Side-chain recognition between a minibinder and CysA

The target was the sulfate/thiosulfate import ATP-binding protein CysA from Dictyoglomus.

Target sequence: MVFLRVNNVKKSFDGKKVLDRVFMEVNKGERVIIKGPNGIGKTTLLKIIAGIITPDEGSVEFYEKPKISFQFQNAVFLPWLSMKENLALFAKDTEMLNNLIEYFSLKDFLHLYPSELSGGYQQIFSFVRTLSVPHNLLILDEPFKSLDPEMKKKEKNILKKHLEDKKITLLMVSHQEGEEDKEIADQIFTLA

Starting minibinder sequence: SKYLPEEYIVTIIFDGKKHTFKLWTSLADLLKAMMKYLRDEDPKLFKELEDAAKRGAKVKIIFKDKNGKEVSVGEGFDYELFELMRLYLR

Predicted structure:
């Protein structure tokens, strides 16, 4: 069953074409990894699918109502709120949230503000928030960057379990090439 | 409590202009309530804020309780934060 279709999507910024006639079809529960060089438009495509950016031409068609959770490439938090308050604002799946806080041992960091965390911990919190927003479409923009190997492995394990348990439709941008992409992906979409 | 609604005065400052309005909301929901108000009640200002954030303009957001005391200041408001809030308003 088709979940979404990207149909002839074009996007330019300041006269420079970023996306030119992009076509993509994603089935319900399908795991799609989007590959391509930095700056080719991968993030722009994800944001168009999420409805954050409007395409100049073409359309994104959903065949059921999407509930989108989106992990941005850079960790984004409200700097005047603690991490606990940042999570509470969006992460309404409290069972998932509590389980992930325990899994990543984040309890002692909940009272801290974003500026008091390393980039690695900010990425972990961003991932935790993203999985804890109710969704049927999960969009991840380089979710494993800036993580040490142990935490990257933990995030990948949780992601695999989450996708298997709930049959979630996934769109992910990753710069990592190799066997790991093949183990997650049902489709590899190369943006050229 | 951060989760109980009360009246807040919101001031948004960018491009040399000041915009002030009132919200009935909890402290935890202040920014979300502000974005909903702009989208629904002042779509012109919503668009102006989006354009300013997209340009990287300095945006300052001041929240004051009913007594005029500052309770939160949103000095990190940039386009990525705008995009995050827009996504979760859906």

All structures and binding changes described here were computed for each variant, not measured.

The first trial put alanine in place of Gly74, on the binder's fourth strand, and the main point was that it left the predicted interaction about the same. Glycine had only grazed the target's Trp80, whereas the added methyl group rested against it. Elsewhere, binder Lys2 lost its salt bridge to target Glu85, which may have offset any gain. The starting design was retained.

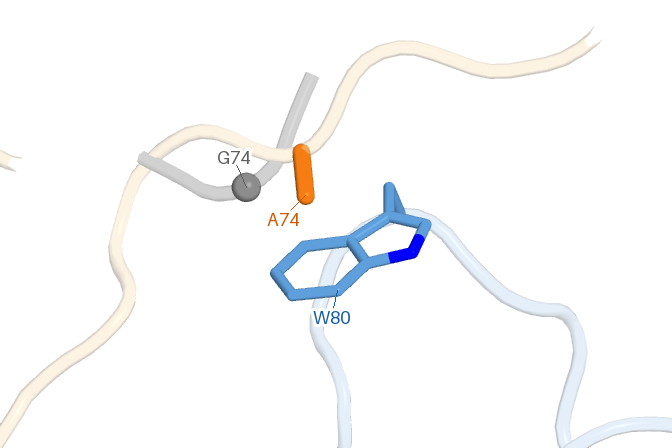
Alanine (orange) replaces Gly74 (gray) beside the target's Trp80 (blue). Only one of the repeated predictions is pictured each time, with dashes for its possible hydrogen bonds; only those that persist from model to model count as bonds in the text.

Glutamate in place of Asp29, in a binder loop, seemed to leave predicted affinity intact. The mutation kept the negative charge and added one methylene group, yet both side chains made only glancing contact with the target's Leu89. The extra reach found no new partner, and aspartate stayed.

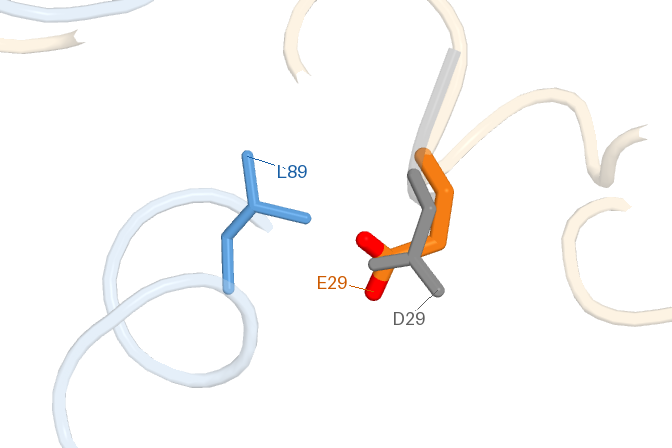
Glutamate replaces Asp29 near the target's Leu89.

With histidine in place of Leu31, in the binder's first helix, predicted binding improved. Leucine had lain against target Leu78 and Trp80. Histidine stayed against Trp80, formed a hydrogen bond to it, and exchanged Leu78 for the target's Leu81. A ring that could both pack and hydrogen-bond plausibly suited this loop, although the pose also shifted and other contacts changed. Binder Ile61 and Phe77 reached target Trp80 and Leu78, respectively, while binder Lys2 and Met85 lost their partners and binder Lys32 came near the like charge of target Lys92. This variant became the best design so far.

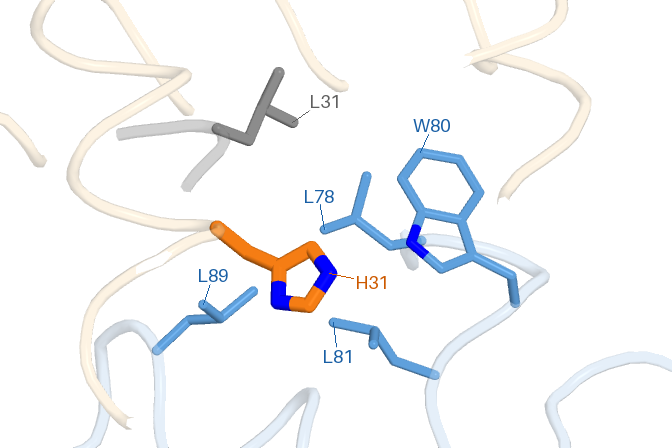
Histidine replaces Leu31 among the target's Leu78, Trp80, Leu81 and Leu89.

The binder with proline in place of Leu84, in its third helix, was predicted to underperform the best design so far by a wide margin. Leucine had nestled among target Phe72, Val76 and Phe90, but the variant could not be placed reliably on the target. Proline lacks the amide hydrogen that a helix needs, so it probably distorted the helix as well as removing a hydrophobic anchor. Leucine was kept.

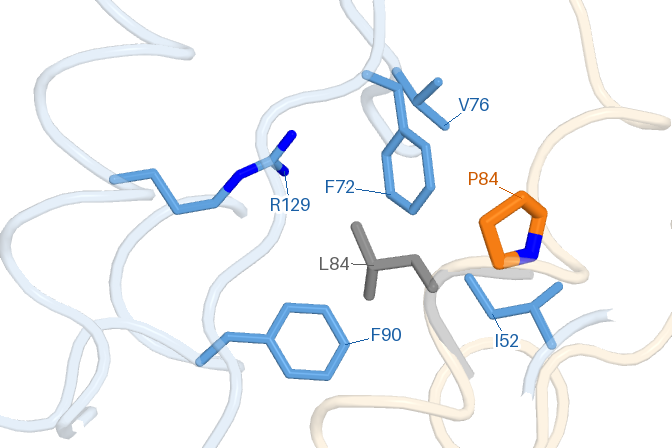
Proline replaces Leu84, shown with the target's Ile52, Phe72, Val76, Phe90 and Arg129.

The thing to know about alanine in place of Gly76, in a binder loop, was that it weakened the predicted interaction. Glycine had brushed target Pro79 and Trp80, while alanine held no consistent contact. The pose shifted, and binder Ile61 and Phe77 left the target, although other contacts formed, including the salt bridge from binder Lys2. The loop may have needed a backbone conformation more accessible to glycine, and the mutation was dropped.

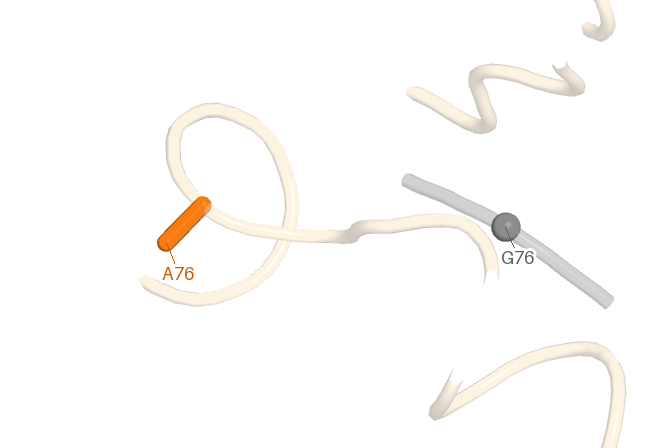
Alanine replaces Gly76, with the earlier binder laid onto the new pose and no target residue close enough to draw.

Tyrosine in place of the binder's Gly74 seemed to diminish predicted affinity sharply. Where glycine had skimmed target Trp80, no dependable arrangement emerged for tyrosine, so its contacts could not be read. Since alanine had been tolerated in the starting design, this strand position may have had room for a methyl group but not an aromatic ring. Glycine remained.

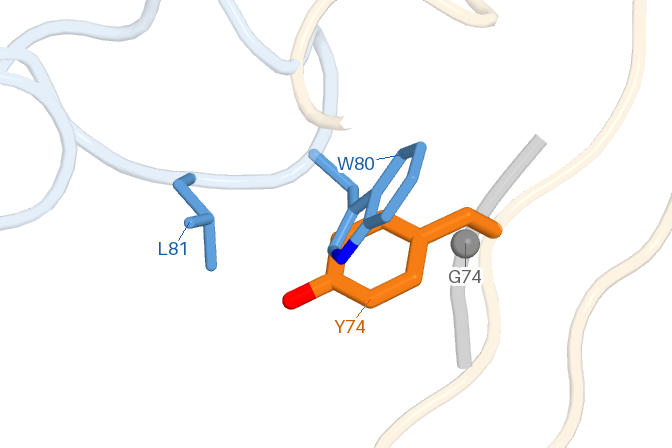
Tyrosine replaces Gly74 near the target's Trp80 and Leu81, with the variant laid onto the earlier design's pose.

After a trial of tyrosine in place of Glu80, in the binder's third helix, predicted binding was reduced. Both side chains leaned on target Val76, so the ring gained no new partner. The pose moved, bringing binder His31 against target Leu78 but pulling binder Ile61 and Phe77 off the target. The bulkier residue may have seated the helix less well, and it was not carried forward.

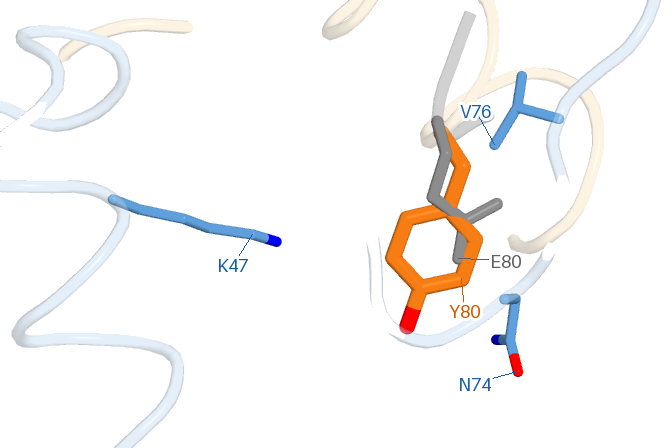
Tyrosine replaces Glu80 beside the target's Lys47, Asn74 and Val76.

The binder with tyrosine in place of Glu83, one turn along the same helix, fell short of the best design so far in predicted binding. Glutamate had touched target Ile52 and Phe72 and formed a salt bridge with target Lys47. Tyrosine kept the hydrophobic partners but lost the lysine, and the binder adopted a different pose. The charge pair probably helped orient the helix, and glutamate was retained.

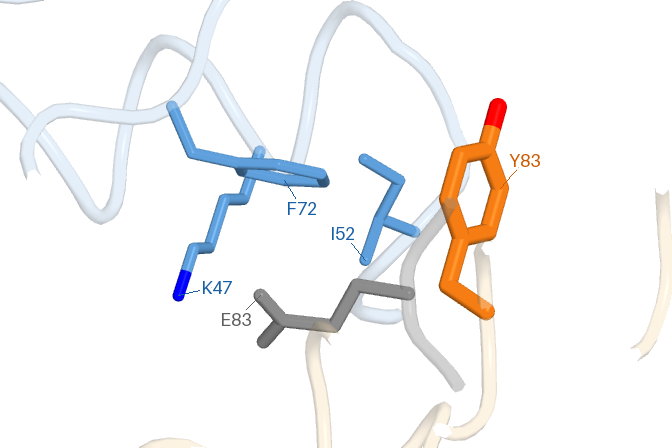
Tyrosine replaces Glu83 beside the target's Lys47, Ile52 and Phe72.

What mattered about phenylalanine in place of Leu87, also in the binder's third helix, was that it greatly strengthened the predicted interaction. Leucine had reached Ile68 and Phe70 on a target strand. Phenylalanine kept both and extended to target Ala50 and Ile52, suggesting that the broad ring filled a hydrophobic patch that leucine had only partly covered. Contacts elsewhere were rearranged, with binder His31, Lys32 and Glu80 gaining packing and binder Ile61, Phe77 and Glu83 losing some. The variant, carrying His31 and Phe87, became the best design so far.

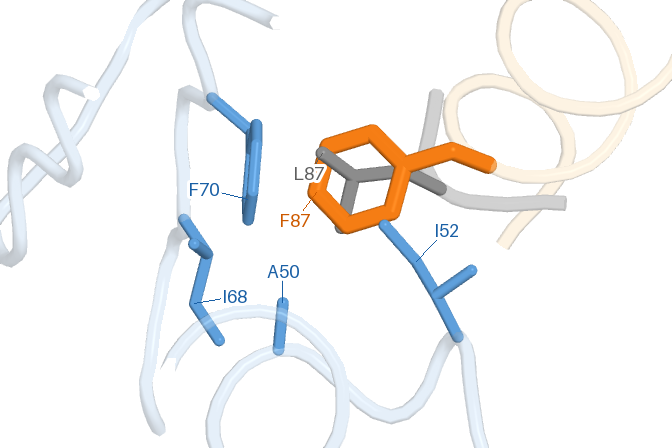
Phenylalanine replaces Leu87 among the target's Ala50, Ile52, Ile68 and Phe70.

Leucine in place of the binder's neighboring Tyr88 appeared to lower predicted affinity. Tyrosine had hydrogen-bonded to target Ser69 and the backbone of Phe70 while resting against Phe90 and Val133. Leucine met the target's Leu89 and Phe90 but had no hydroxyl group to supply those bonds, and binder Phe87 also slipped off target Ala50. This site apparently favored a ring with a polar tip, so tyrosine stayed.

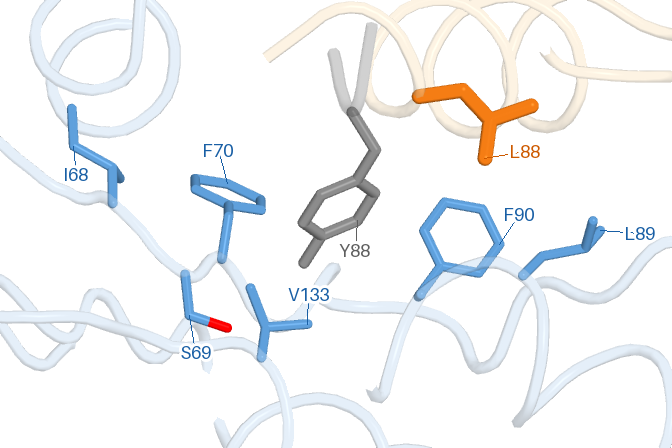
Leucine replaces Tyr88 among the target's Ile68, Ser69, Phe70, Leu89, Phe90 and Val133.

With leucine in place of Val73, on the binder's fourth strand, modelled binding was much reduced. Valine had scarcely reached target Trp80, and leucine instead met Pro79 in a shifted pose. Binder His31 lost its hydrogen bond to Trp80 and its contact with target Leu81, and the binder's own Leu81 left Trp80. New polar contacts from binder Lys2 and Tyr3 apparently could not make up for the looser hold on this target loop. The mutation was set aside.

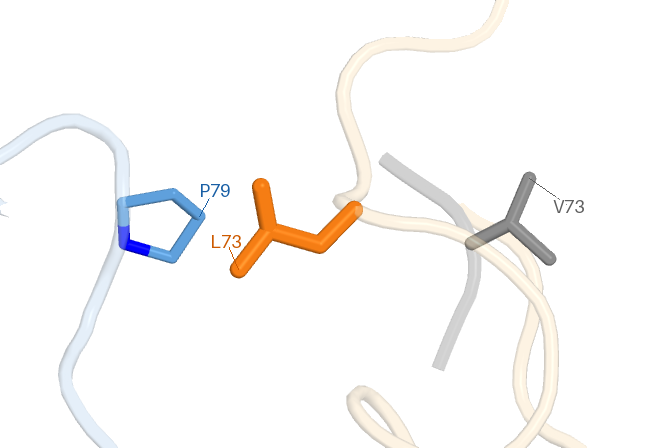
Leucine replaces Val73 near the target's Pro79, with the earlier binder laid onto the new pose.

The binder with phenylalanine in place of Leu89, at the end of its third helix, was predicted to outbind the best design so far. Leucine had made no lasting contact, whereas the ring reached target Phe90, probably extending the helix's hydrophobic face. Binder Arg90 also gained a hydrogen bond to the backbone of target Ala50, although binder Lys32 parted from the target's Leu89. Phe89 was carried forward with His31 and Phe87.

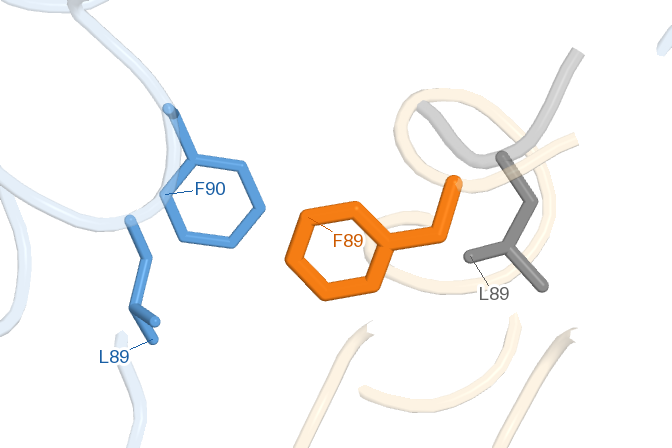
Phenylalanine replaces the binder's Leu89 beside the target's Leu89 and Phe90.

The essential result for arginine in place of Glu75, in a binder loop, was a greatly weakened predicted interaction. Glutamate had lain at the edge of target Pro79 and Trp80, and arginine found no stable partner. Binder His31 lost its hydrogen bond to Trp80 and its contact with target Leu81, and binder Arg90 lost its bond to target Ala50. The longer, oppositely charged side chain may therefore have acted indirectly. Glutamate was kept.

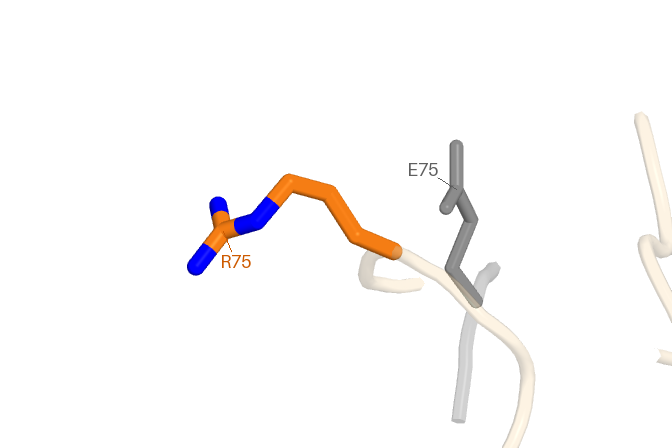
Arginine replaces Glu75, with the earlier binder laid onto the new pose and no target residue near enough to show.

Lysine in place of the binder's Gly74 seemed to cut predicted affinity severely. It lay against target Trp80, which glycine had hardly met, and no other contact changed, so the contacts did not explain the loss. Together with the alanine and tyrosine trials, the result suggested that this position accepted only small residues. The best design so far was unchanged.

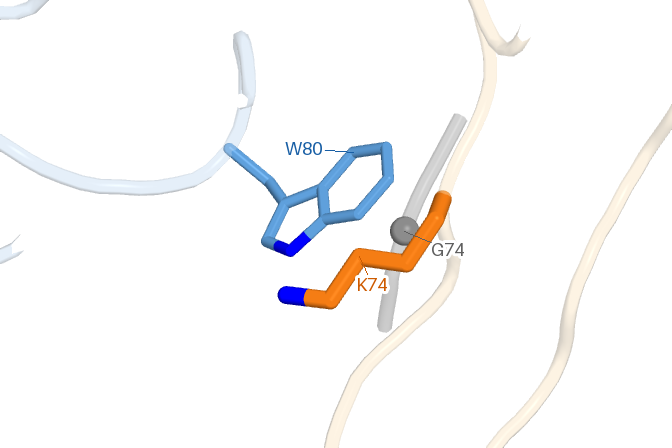
Lysine replaces Gly74 beside the target's Trp80.

With tryptophan in place of the binder's Glu80, computed binding fell steeply. In the best design so far, glutamate hydrogen-bonded to target Asn74 as well as touching Val76. Tryptophan kept only Val76, and as the pose shifted, binder His31 came away from target Trp80 and Leu81. Tyrosine had been unfavorable even when there was no Asn74 bond to lose, so aromatic bulk or the missing charge was the likelier common cause. The mutation was discarded.

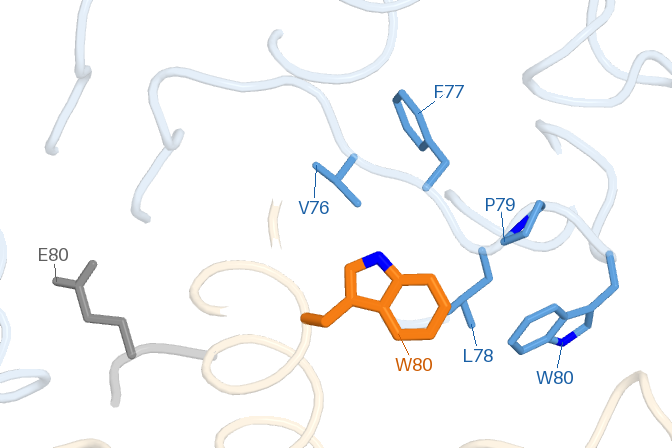
Tryptophan replaces Glu80 near the target's Val76, Phe77, Leu78, Pro79 and Trp80, with the earlier binder laid onto the new pose.

The binder with serine in place of Ala28, in one of its loops, roughly matched the best design so far in predicted binding. Both residues only skirted the target's Leu89, and the new hydroxyl group formed no hydrogen bond with the target. Binder Glu83 picked up a contact with target Phe72 without evident benefit, and alanine remained.

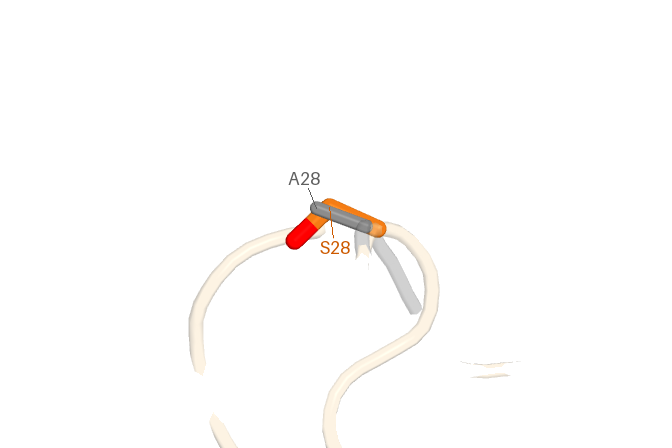
Serine replaces Ala28, with no target residue close enough to draw.

The point to note about isoleucine in place of Leu81, in the binder's third helix, was that it left the predicted interaction essentially alone. Leucine had covered target Val76, Leu78 and Trp80. Its isomer traded Val76 for Pro79, while binder His31 lost its packing against Trp80. Either branching pattern seemed to offer this loop enough hydrophobic surface, and leucine was retained.

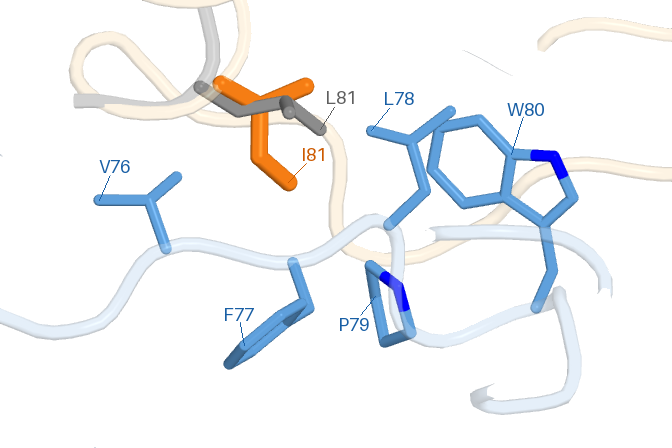
Isoleucine replaces the binder's Leu81 beside the target's Val76, Phe77, Leu78, Pro79 and Trp80.

The best design overall carried histidine in place of Leu31 and phenylalanine in place of both Leu87 and Leu89. It ranked far above the starting design in predicted binding, and its interface was modelled with confidence.

Final minibinder sequence: SKYLPEEYIVTIIFDGKKHTFKLWTSLADLHKAMMKYLRDEDPKLFKELEDAAKRGAKVKIIFKDKNGKEVSVGEGFDYELFELMRFYFR

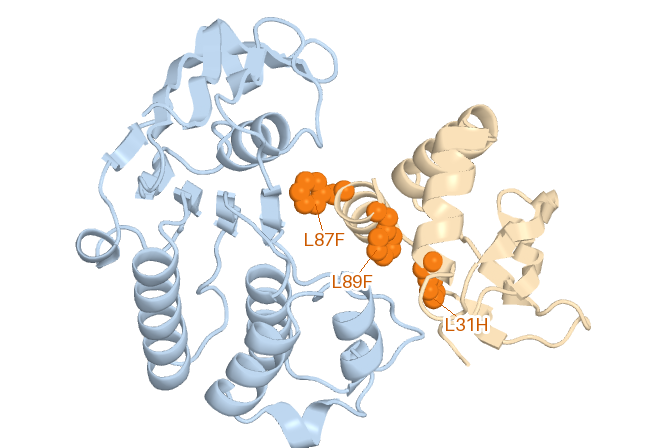
The whole final complex is shown with the target in pale blue, the binder in pale orange and the side chains that differ from the start as orange spheres.

Taken together, the predictions favored a binder helix with a broad hydrophobic face toward CysA. At binder position 81, leucine or isoleucine suited target Leu78 and Trp80, while binder Leu84 lay among target Phe72, Val76, Phe90 and Arg129. Aromatic rings were preferred to leucine at the end of the helix: Phe87 for the target's Ala50, Ile52, Ile68 and Phe70, Tyr88 for packing combined with hydrogen bonds to target Ser69 and the Phe70 backbone, and Phe89 for target Phe90. Around that face, the favored design paired binder His31 with target Trp80, Glu80 with target Asn74, Glu83 with target Lys47, and Arg90 with the backbone of target Ala50.

The predictions were indifferent to conservative mutations at binder positions 28 and 29. They disfavored proline at 84, aromatic residues in place of the glutamates at 80 and 83, and most added bulk in the binder segment beside the target's Pro79 and Trp80. There they favored keeping valine at 73, a residue as small as glycine or alanine at 74, glutamate at 75 and glycine at 76.